Biochemist: What surface does this minibinder cover on its target, a bacterial thioredoxin?

The target sequence is MATINLDDRGVIVTCAACGQQNRLSYERLGDTVRCGQCKAPLAAPASPIEIGSAADFDRLITRSSLPVVVDYWAPWCGPCRMVAPEIQEVAARQAGRFLVVKVNTDALSDLGQRFGVKSIPTLAVFAGGREIARTAGARPARDIEAFVQSATQPLHR

The starting binder is QDYYDQMSKEQMLEFIKHALRHMREKKARKLFEELYRRIAESKDEKEIKRLFKEFYKEYRKVPQ

The predicted pose of the binder on its target:
Amino acid sequence: MATINLDDRGVIVTCAACGQQNRLSYERLGDTVRCGQCKAPLAAPASPIEIGSAADFDRLITRSSLPVVVDYWAPWCGPCRMVAPEIQEVAARQAGRFLVVKVNTDALSDLGQRFGVKSIPTLAVFAGGREIARTAGARPARDIEAFVQSATQPLHR
Amino acid sequence: QDYYDQMSKEQMLEFIKHALRHMREKKARKLFEELYRRIAESKDEKEIKRLFKEFYKEYRKVPQ
């Protein structure tokens, strides 16, 4: 599976029809967009996005037009590794409705500290540039989806 | 290999409870309820780990 990359202007995705790399601006992640080369519809991100820096994280949560689900984890955390396939399933099933990102709290300890992450795994939901919900512990994919739906106003969907 | 080694009995029971909340398949529900009860009643760490491993293996087989 290709790695989903971020830069200062958006999410980099590869067109499934022609192979062209395209940038989806953060503000248009909820829109239908087309490949700049072949005009085929671009698929919304369908796998978790690995956050590589605090700057990437901050840009994503403040500019994303979609809610962002954050999985705070660490390599030594057994329950975190158990939840990884659940989170992958959520990202795939909910593509286009919200984004899923992963924050390695060992690599990005300042983020864990800044957001008061006291235990892992912790799942947090960001919308409109702010954290709107949080829950701790490994959870099955459908429970994660219900948690996010509850936090993001299910009456509009 | 077995990520379950770091999970407490309470964490295991919570996971099964969450899985049951959305489980519609009747045969799977009955199995998972049985495994929940057996884990909850057990004081044997090896048995608890084995039962949860059995639960998770079957859980991954059930269509969501």
């Amino acid at each position: 599976m290709a790695t989903i990359n971020l830069d200062d202007r958006g999410v980099i995705v590869t067109c499934a029809a022609c192979g062209q790399q395209n940038r989806l601006s953060y503000e248009r992640l909820g829109d239908t967009v087309r490949c700049g080369q072949c005009k085929a519809p671009l698929a919304a991100p369908a796998s978790p996005i690995e956050i590589g820096s605090a700057a990437d994280f901050d840009r994503l949560i403040t500019r994303s037009s979609l809610p962002v689900v954050v999985d705070y984890w660490a390599p030594w955390c057994g329950p975190c590794r158990m939840v990884a396939p659940e989170i992958q399933e959520v990202a795939a099933r909910q593509a286009g409705r919200f984004l899923v990102v992963k924050v390695n709290t060992d690599a990005l300890s300042d983020l864990g500290q800044r957001f008061g992450v006291k235990s892992i795994p912790t799942l947090a939901v960001f919308a409109g540039g702010r954290e709107i919900a949080r829950t701790a512990g490994a959870r099955p994919a459908r429970d994660i989806e219900a948690f996010v739906q509850s936090a993001t106003q299910p009456l509009h969907r | 290999q077995d990520y379950y080694d770091q999970m407490s009995k309470e964490q295991m029971l919570e996971f099964i409870k969450h899985a049951l909340r959305h489980m519609r398949e009747k045969k799977a529900r009955k199995l998972f309820e049985e495994l929940y009860r057996r884990i909850a009643e057990s004081k044997d760490e090896k048995e608890i780990k084995r039962l949860f491993k059995e639960f998770y293996k079957e859980y991954r087989k059930v269509p969501q």

Structural biologist: It covers the target's W76 and C77, the helical stretch from G78 through M82 to E89, and a neighbouring loop and helix from A138 to D143. The binder meets this surface with its first and third helices and both ends of its chain. All structures and binding outcomes here are computed, not measured.

Biochemist: What does F15L do to affinity for the target?

Structural biologist: It reduces predicted affinity. F15, in the binder's first helix, lies against target M82, A138, R139 and P140. With leucine, no reliable binding pose emerges. The smaller side chain probably cannot span both parts of the site.

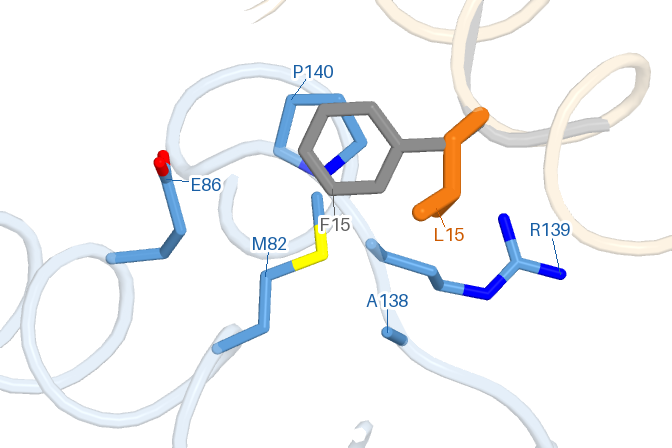
F15L overlaid on the earlier pose near target M82 and P140, with the old side chain gray, the new one orange and target residues blue. Each close-up shows one of several predicted models, with close polar atoms joined by dashes; the discussion ignores those that don't recur across predictions.

Biochemist: How does R21K/Y56W/Y59F affect recognition of the target?

Structural biologist: Predicted recognition suffers. Binder R21 forms a salt bridge with target D143, while Y56 and Y59, in the third helix, hydrogen-bond to target E86. The mutant's placement is uncertain. Losing both tyrosine hydroxyls could matter, but the mutations cannot be judged separately.

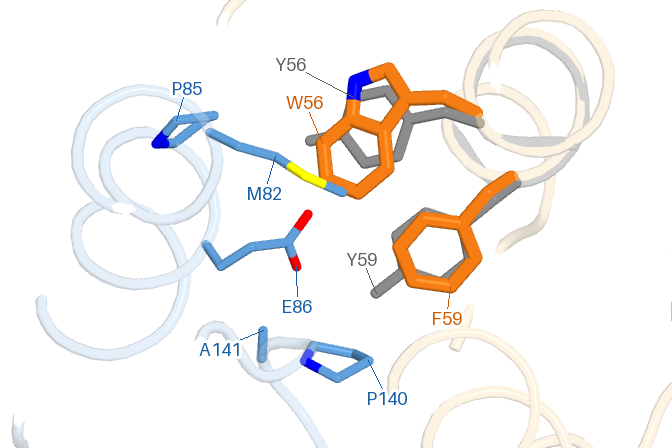
Y56W and Y59F overlaid on the earlier pose near target M82, E86 and P140.

Biochemist: Is Y4F/Q6S/R60D likely to strengthen binding?

Structural biologist: No, it is predicted to weaken it. In the binder's opening loop, Y4 touches target M82 and Q6 hydrogen-bonds to the backbone of target W76 and G78. Binder R60 pairs with target E86 and E89. This design has no dependable pose. Aspartate facing those glutamates is a plausible culprit, though serine's shorter reach could also contribute.

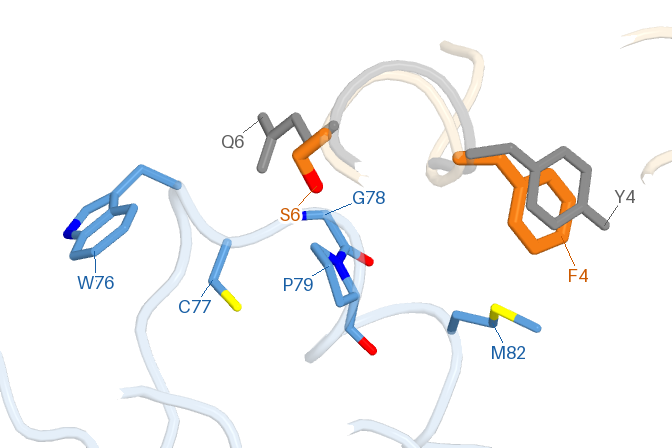
Y4F and Q6S overlaid on the earlier pose near target W76, G78 and M82.

Biochemist: Suppose H18L were present. Would this become a poorer binder?

Structural biologist: No, a far better one in the prediction. H18, in the first helix, rests on target R139, P140 and D143 and hydrogen-bonds to R139 and D143. Leucine gives up the hydrogen bonds but keeps the packing. I infer that this spot prefers a nonpolar group against the proline ring and the carbon portions of its neighbours. H18L joins the parent sequence, the best design so far, on which each new one is built and judged.

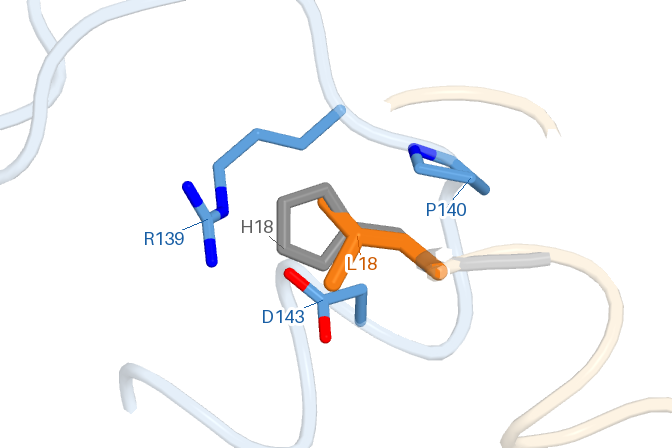
H18L beside target R139, P140 and D143.

Biochemist: What happens to affinity with Y59R?

Structural biologist: Predicted affinity falls. Binder Y59 hydrogen-bonds to target E86 and packs against E86 and P140. Arginine makes a salt bridge with E86 but loses that packing, which suggests that charge pairing cannot replace the ring.

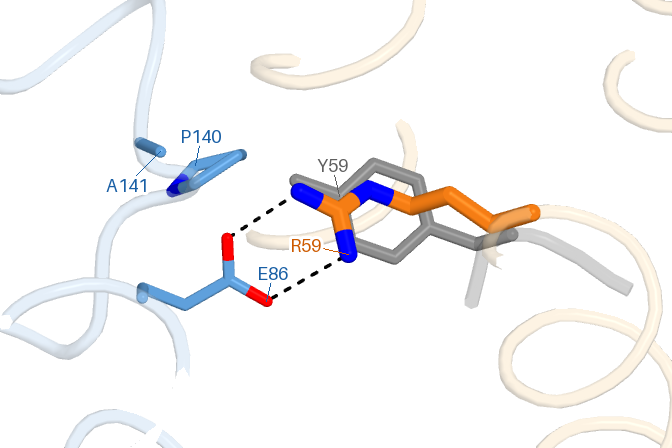
Y59R beside target E86 and P140.

Biochemist: And the effect of Q6N/R21K/Y59F on recognition?

Structural biologist: It suffers badly in the model. In the parent sequence, Q6 hydrogen-bonds to the backbone of target G78, R21 only grazes target D143, and Y59 bonds to target E86. The mutant cannot be placed with confidence. A shorter amide or the missing hydroxyl might be responsible, but neither is isolated.

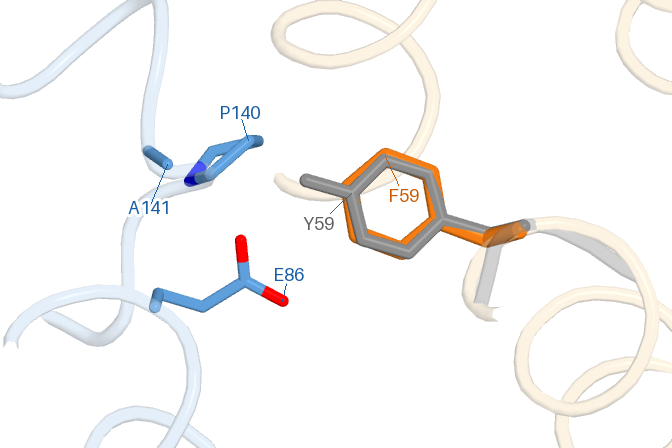
Y59F overlaid on the earlier pose near target E86 and P140.

Biochemist: Is R60M likely to tighten binding?

Structural biologist: No, the prediction is much weaker binding. R60, in the third helix, forms salt bridges with target E86 and E89, and with methionine no convincing pose remains. Methionine is long but uncharged, so this acidic patch appears to need a positive partner.

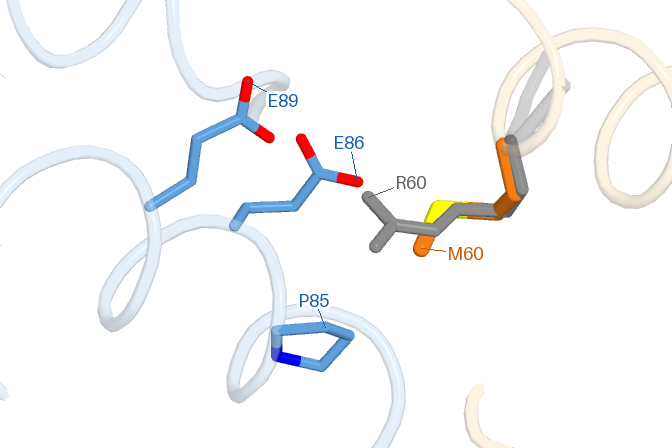
R60M overlaid on the earlier pose near target E86 and E89.

Biochemist: Would Q64S make it a poorer binder?

Structural biologist: No, it is predicted to be about as good as before. The binder's last residue hydrogen-bonds to target R142 through its backbone either way. Serine adds hydrogen bonds to target E89 and R93, but binder R60 loses its salt bridge with E89. These changes may cancel, and the parent sequence keeps Q64.

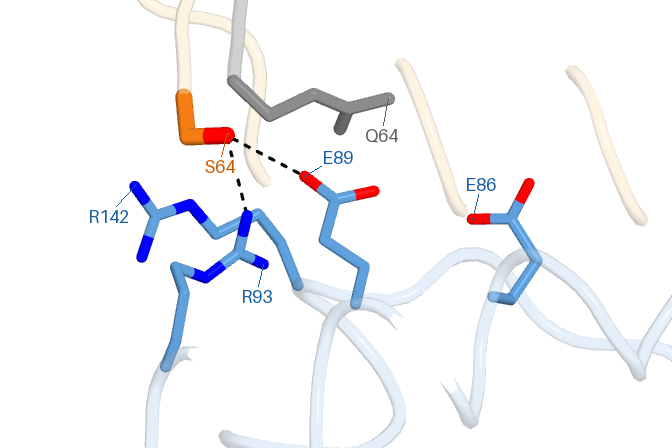
Q64S beside target E89, R93 and R142.

Biochemist: What does Y3H/Q6E/Y59F do to affinity?

Structural biologist: It sharply reduces predicted affinity. Binder Y3 lies against target R81, while Q6 and Y59 hydrogen-bond to target G78 and E86 respectively. The mutant's binding mode is unresolved. Glutamate lacks glutamine's hydrogen-bond donor, and phenylalanine lacks the hydroxyl. Y59F has fared poorly each time, but always alongside other mutations, so its share is unknown.

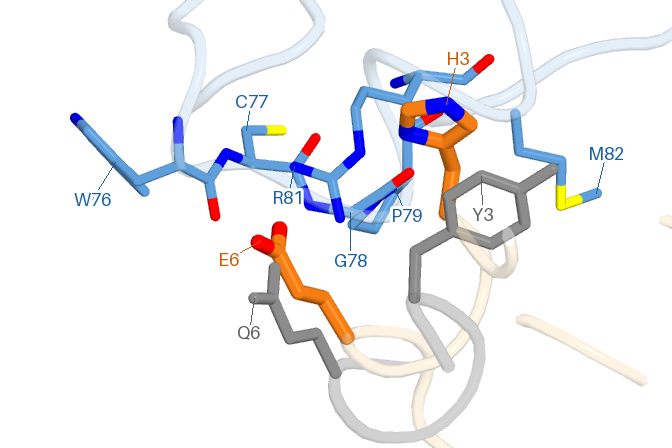
Y3H and Q6E overlaid on the earlier pose near target G78, P79 and R81.

Biochemist: How does L18Y change recognition?

Structural biologist: Predicted recognition becomes far worse. Binder L18 fits against target R139, P140 and D143, whereas tyrosine yields no trustworthy pose. Since histidine also trails leucine, the spot seems ill suited to a rigid ring with a polar group.

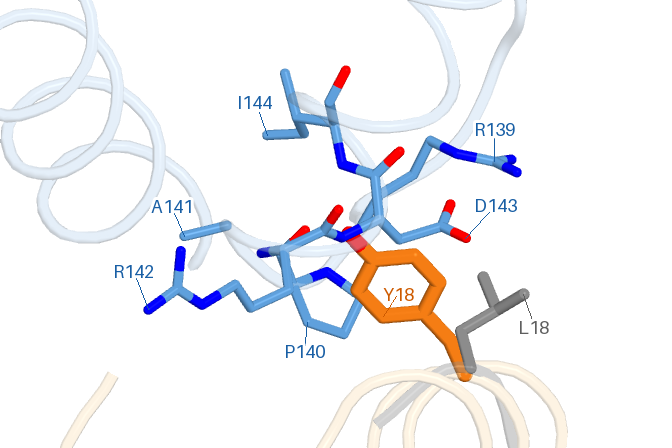
L18Y overlaid on the earlier pose near target R139, P140 and D143.

Biochemist: Is Y3E likely to strengthen binding?

Structural biologist: Yes, the model favors it. In the opening loop, Y3 packs only against target R81, while glutamate lies against G78, R81 and M82. Binder A19 also gains contact with target P140, and binder Y56 packs against target E86. A negative charge near R81 may help, although no salt bridge appears. Y3E enters the parent sequence.

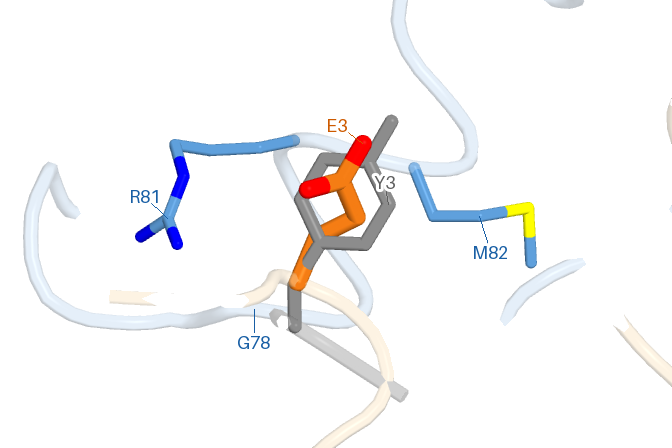
Y3E beside target G78, R81 and M82.

Biochemist: Suppose K26R were present. Would binding be poorer?

Structural biologist: No, it is expected to stay about the same. In the binder's second helix, neither side chain makes lasting contact with the target, and the charge is preserved. K26 stays.

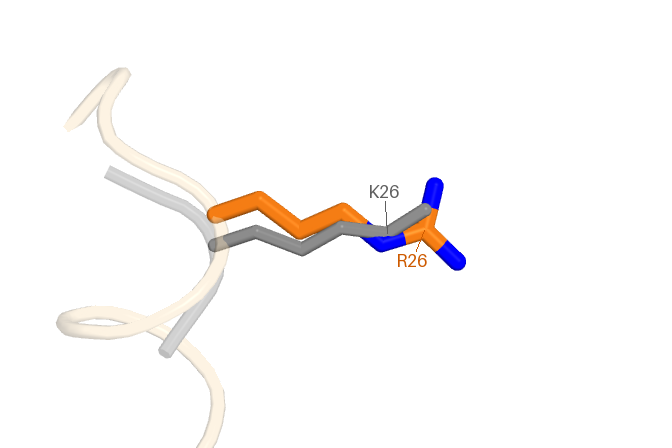
K26R, with no target residue near enough to show.

Biochemist: What does E3R/Y4K/F15W do to affinity?

Structural biologist: It lowers predicted affinity. Binder R3 loses the contacts of E3, perhaps repelled by target R81. K4 leaves target M82 for W76 and a backbone hydrogen bond with G78. Binder D5 gains a backbone hydrogen bond to target R81, but Q6 loses its bonds to the target backbone. W15 keeps the contacts of F15 and adds target V83, while binder A19 loses target P140. The rearranged loop may be the cost, but tryptophan's own effect is unknown.

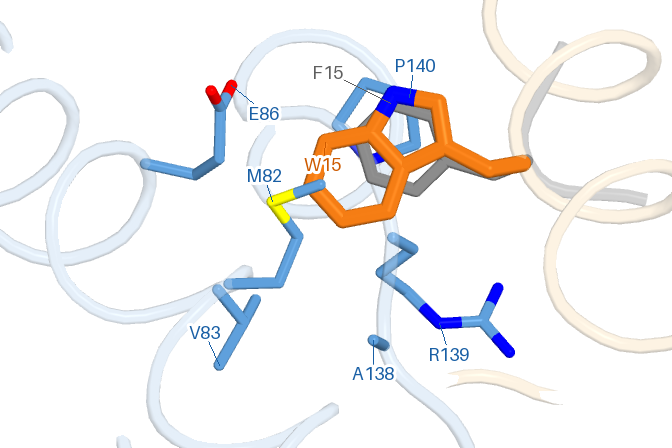
F15W beside target M82, V83, E86 and P140.

Biochemist: Does R38K affect recognition?

Structural biologist: It looks essentially the same in the prediction. This second-helix position has no persistent contact with the target, as arginine or as lysine, and remains positive. The parent sequence keeps R38.

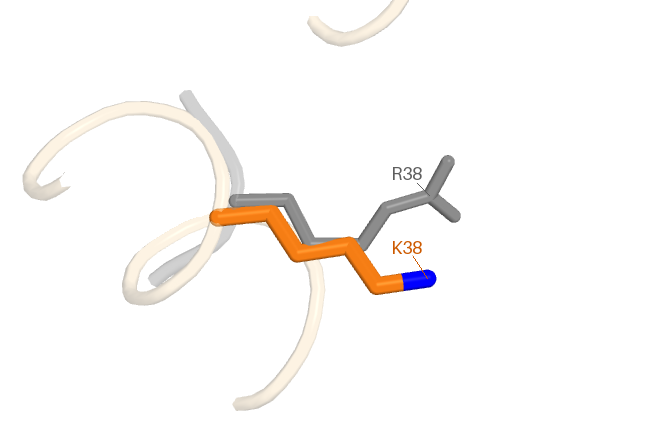
R38K, with no target residue within drawing range.

Biochemist: Is D2E likely to improve binding?

Structural biologist: No, it is predicted to weaken it. Both side chains, at the binder's tip, merely brush target R81. Elsewhere, binder Y56 stops packing against target E86, but the contacts offer no clear explanation.

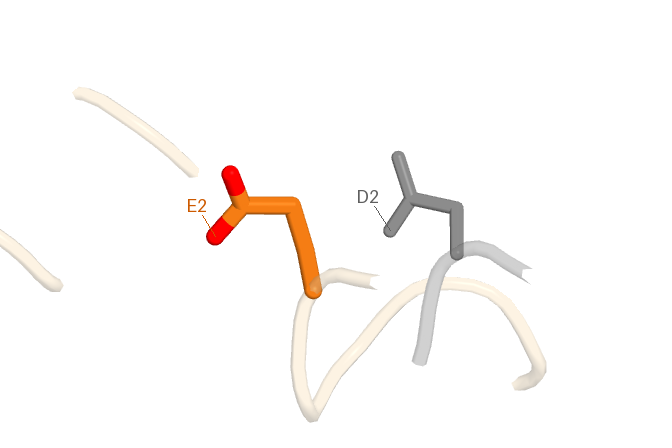
D2E with the earlier binder overlaid on the new pose and no target residue close enough to show.

Biochemist: Would F52L leave us with a poorer binder?

Structural biologist: Yes, a far poorer one by prediction. F52, in the third helix, presses against target M82, and the leucine design has no well-defined pose. Aromatic rings pack well against methionine, and leucine probably leaves a gap.

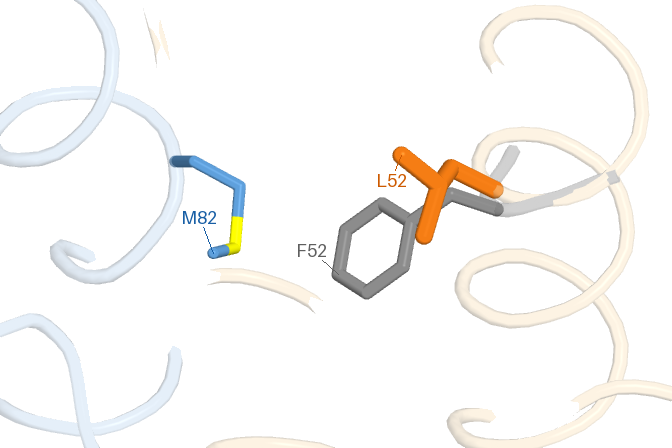
F52L overlaid on the earlier pose near target M82.

Biochemist: What does E14N/A19V/E33D do to affinity?

Structural biologist: It raises predicted affinity. Binder positions 14 and 33 make no steady contact with the target before or after. V19, in the first helix, touches target P140 as alanine did, with more nonpolar bulk. Binder Y56 gains a hydrogen bond to the backbone of target M82 and stops packing against E86. Valine may fit more snugly, but no single mutation can take the credit. All three join the parent sequence.

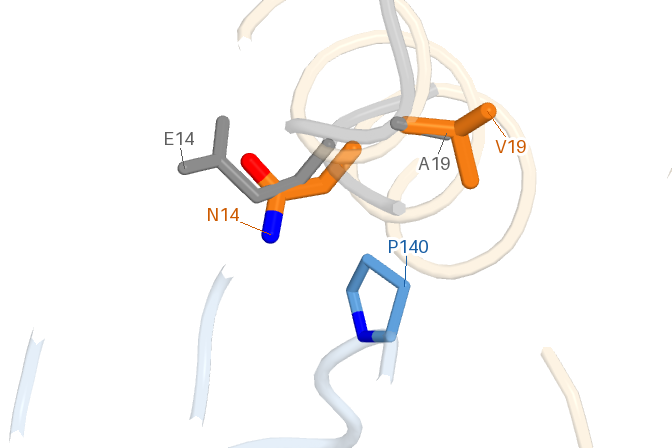
A19V and E14N, with target P140.

Biochemist: How does L31K affect recognition?

Structural biologist: Predicted recognition suffers greatly. Neither side chain at this second-helix position holds a contact with the target. Yet binder H22 loses its hydrogen bond and packing with target D143, and binder E3 loses target G78. Leucine may support the binder's helical bundle, which a charge could disturb.

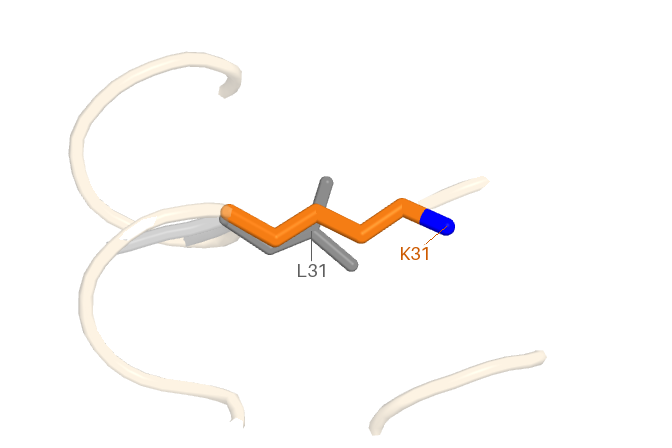
L31K with the earlier binder overlaid on the new pose and no target residue near enough to draw.

Biochemist: Is L18K likely to strengthen binding?

Structural biologist: No, weaker binding is predicted. Lysine retains leucine's packing against target R139, P140 and D143 but brings a positive charge close to R139. Repulsion is the likely cost, and L18 stays.

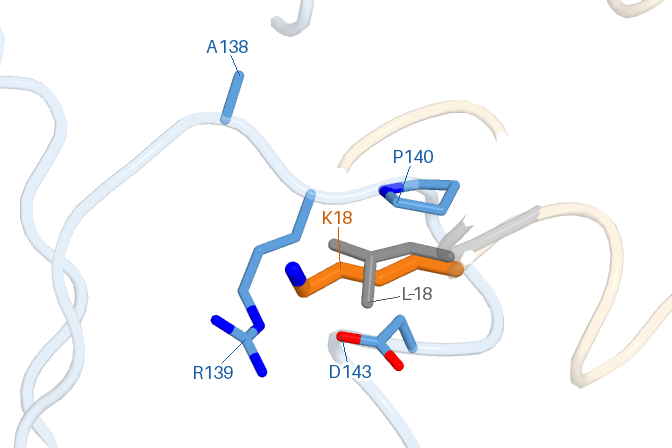
L18K beside target R139, P140 and D143.

Biochemist: Which design is best overall?

Structural biologist: The one carrying Y3E/E14N/H18L/A19V/E33D. It is predicted to bind far better than the starting design, and its interface is modelled with confidence.

Its sequence is QDEYDQMSKEQMLNFIKLVLRHMREKKARKLFDELYRRIAESKDEKEIKRLFKEFYKEYRKVPQ

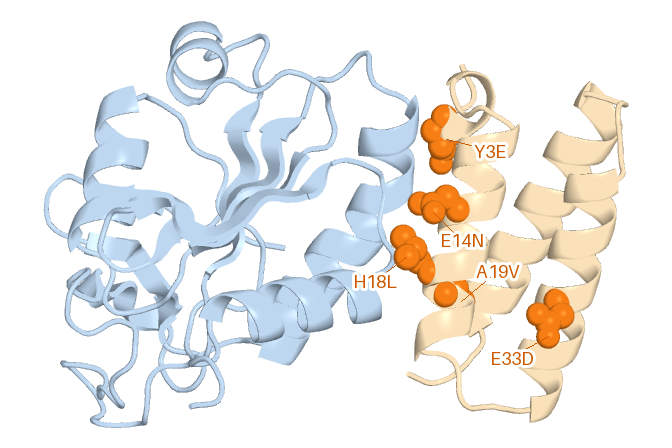
The final complex, with the target pale blue, the binder pale orange and side chains that differ from the start as orange spheres.

Biochemist: So what does this target want from a binder?

Structural biologist: The predictions favor nonpolar cover over target M82 and P140. That means phenylalanine at binder positions 15 and 52, with Y4, M7 and Y56 also around M82, and leucine at 18, with V19 beside it on P140. Target E86 and E89 suit the binder's tyrosines at 56 and 59 and its positive R60. At the edges, the best design sets E3 against target R81, Q6 against the backbone of target W76 and G78, and R21 and H22 against target D143.

The predictions argue against shrinking either phenylalanine to leucine, putting a polar ring or positive charge at 18, swapping Y59 for arginine, or removing the charge at 60. Away from the main contacts, they tolerate conservative swaps at 26 and 38, but disfavor lengthening D2 or putting lysine in place of L31.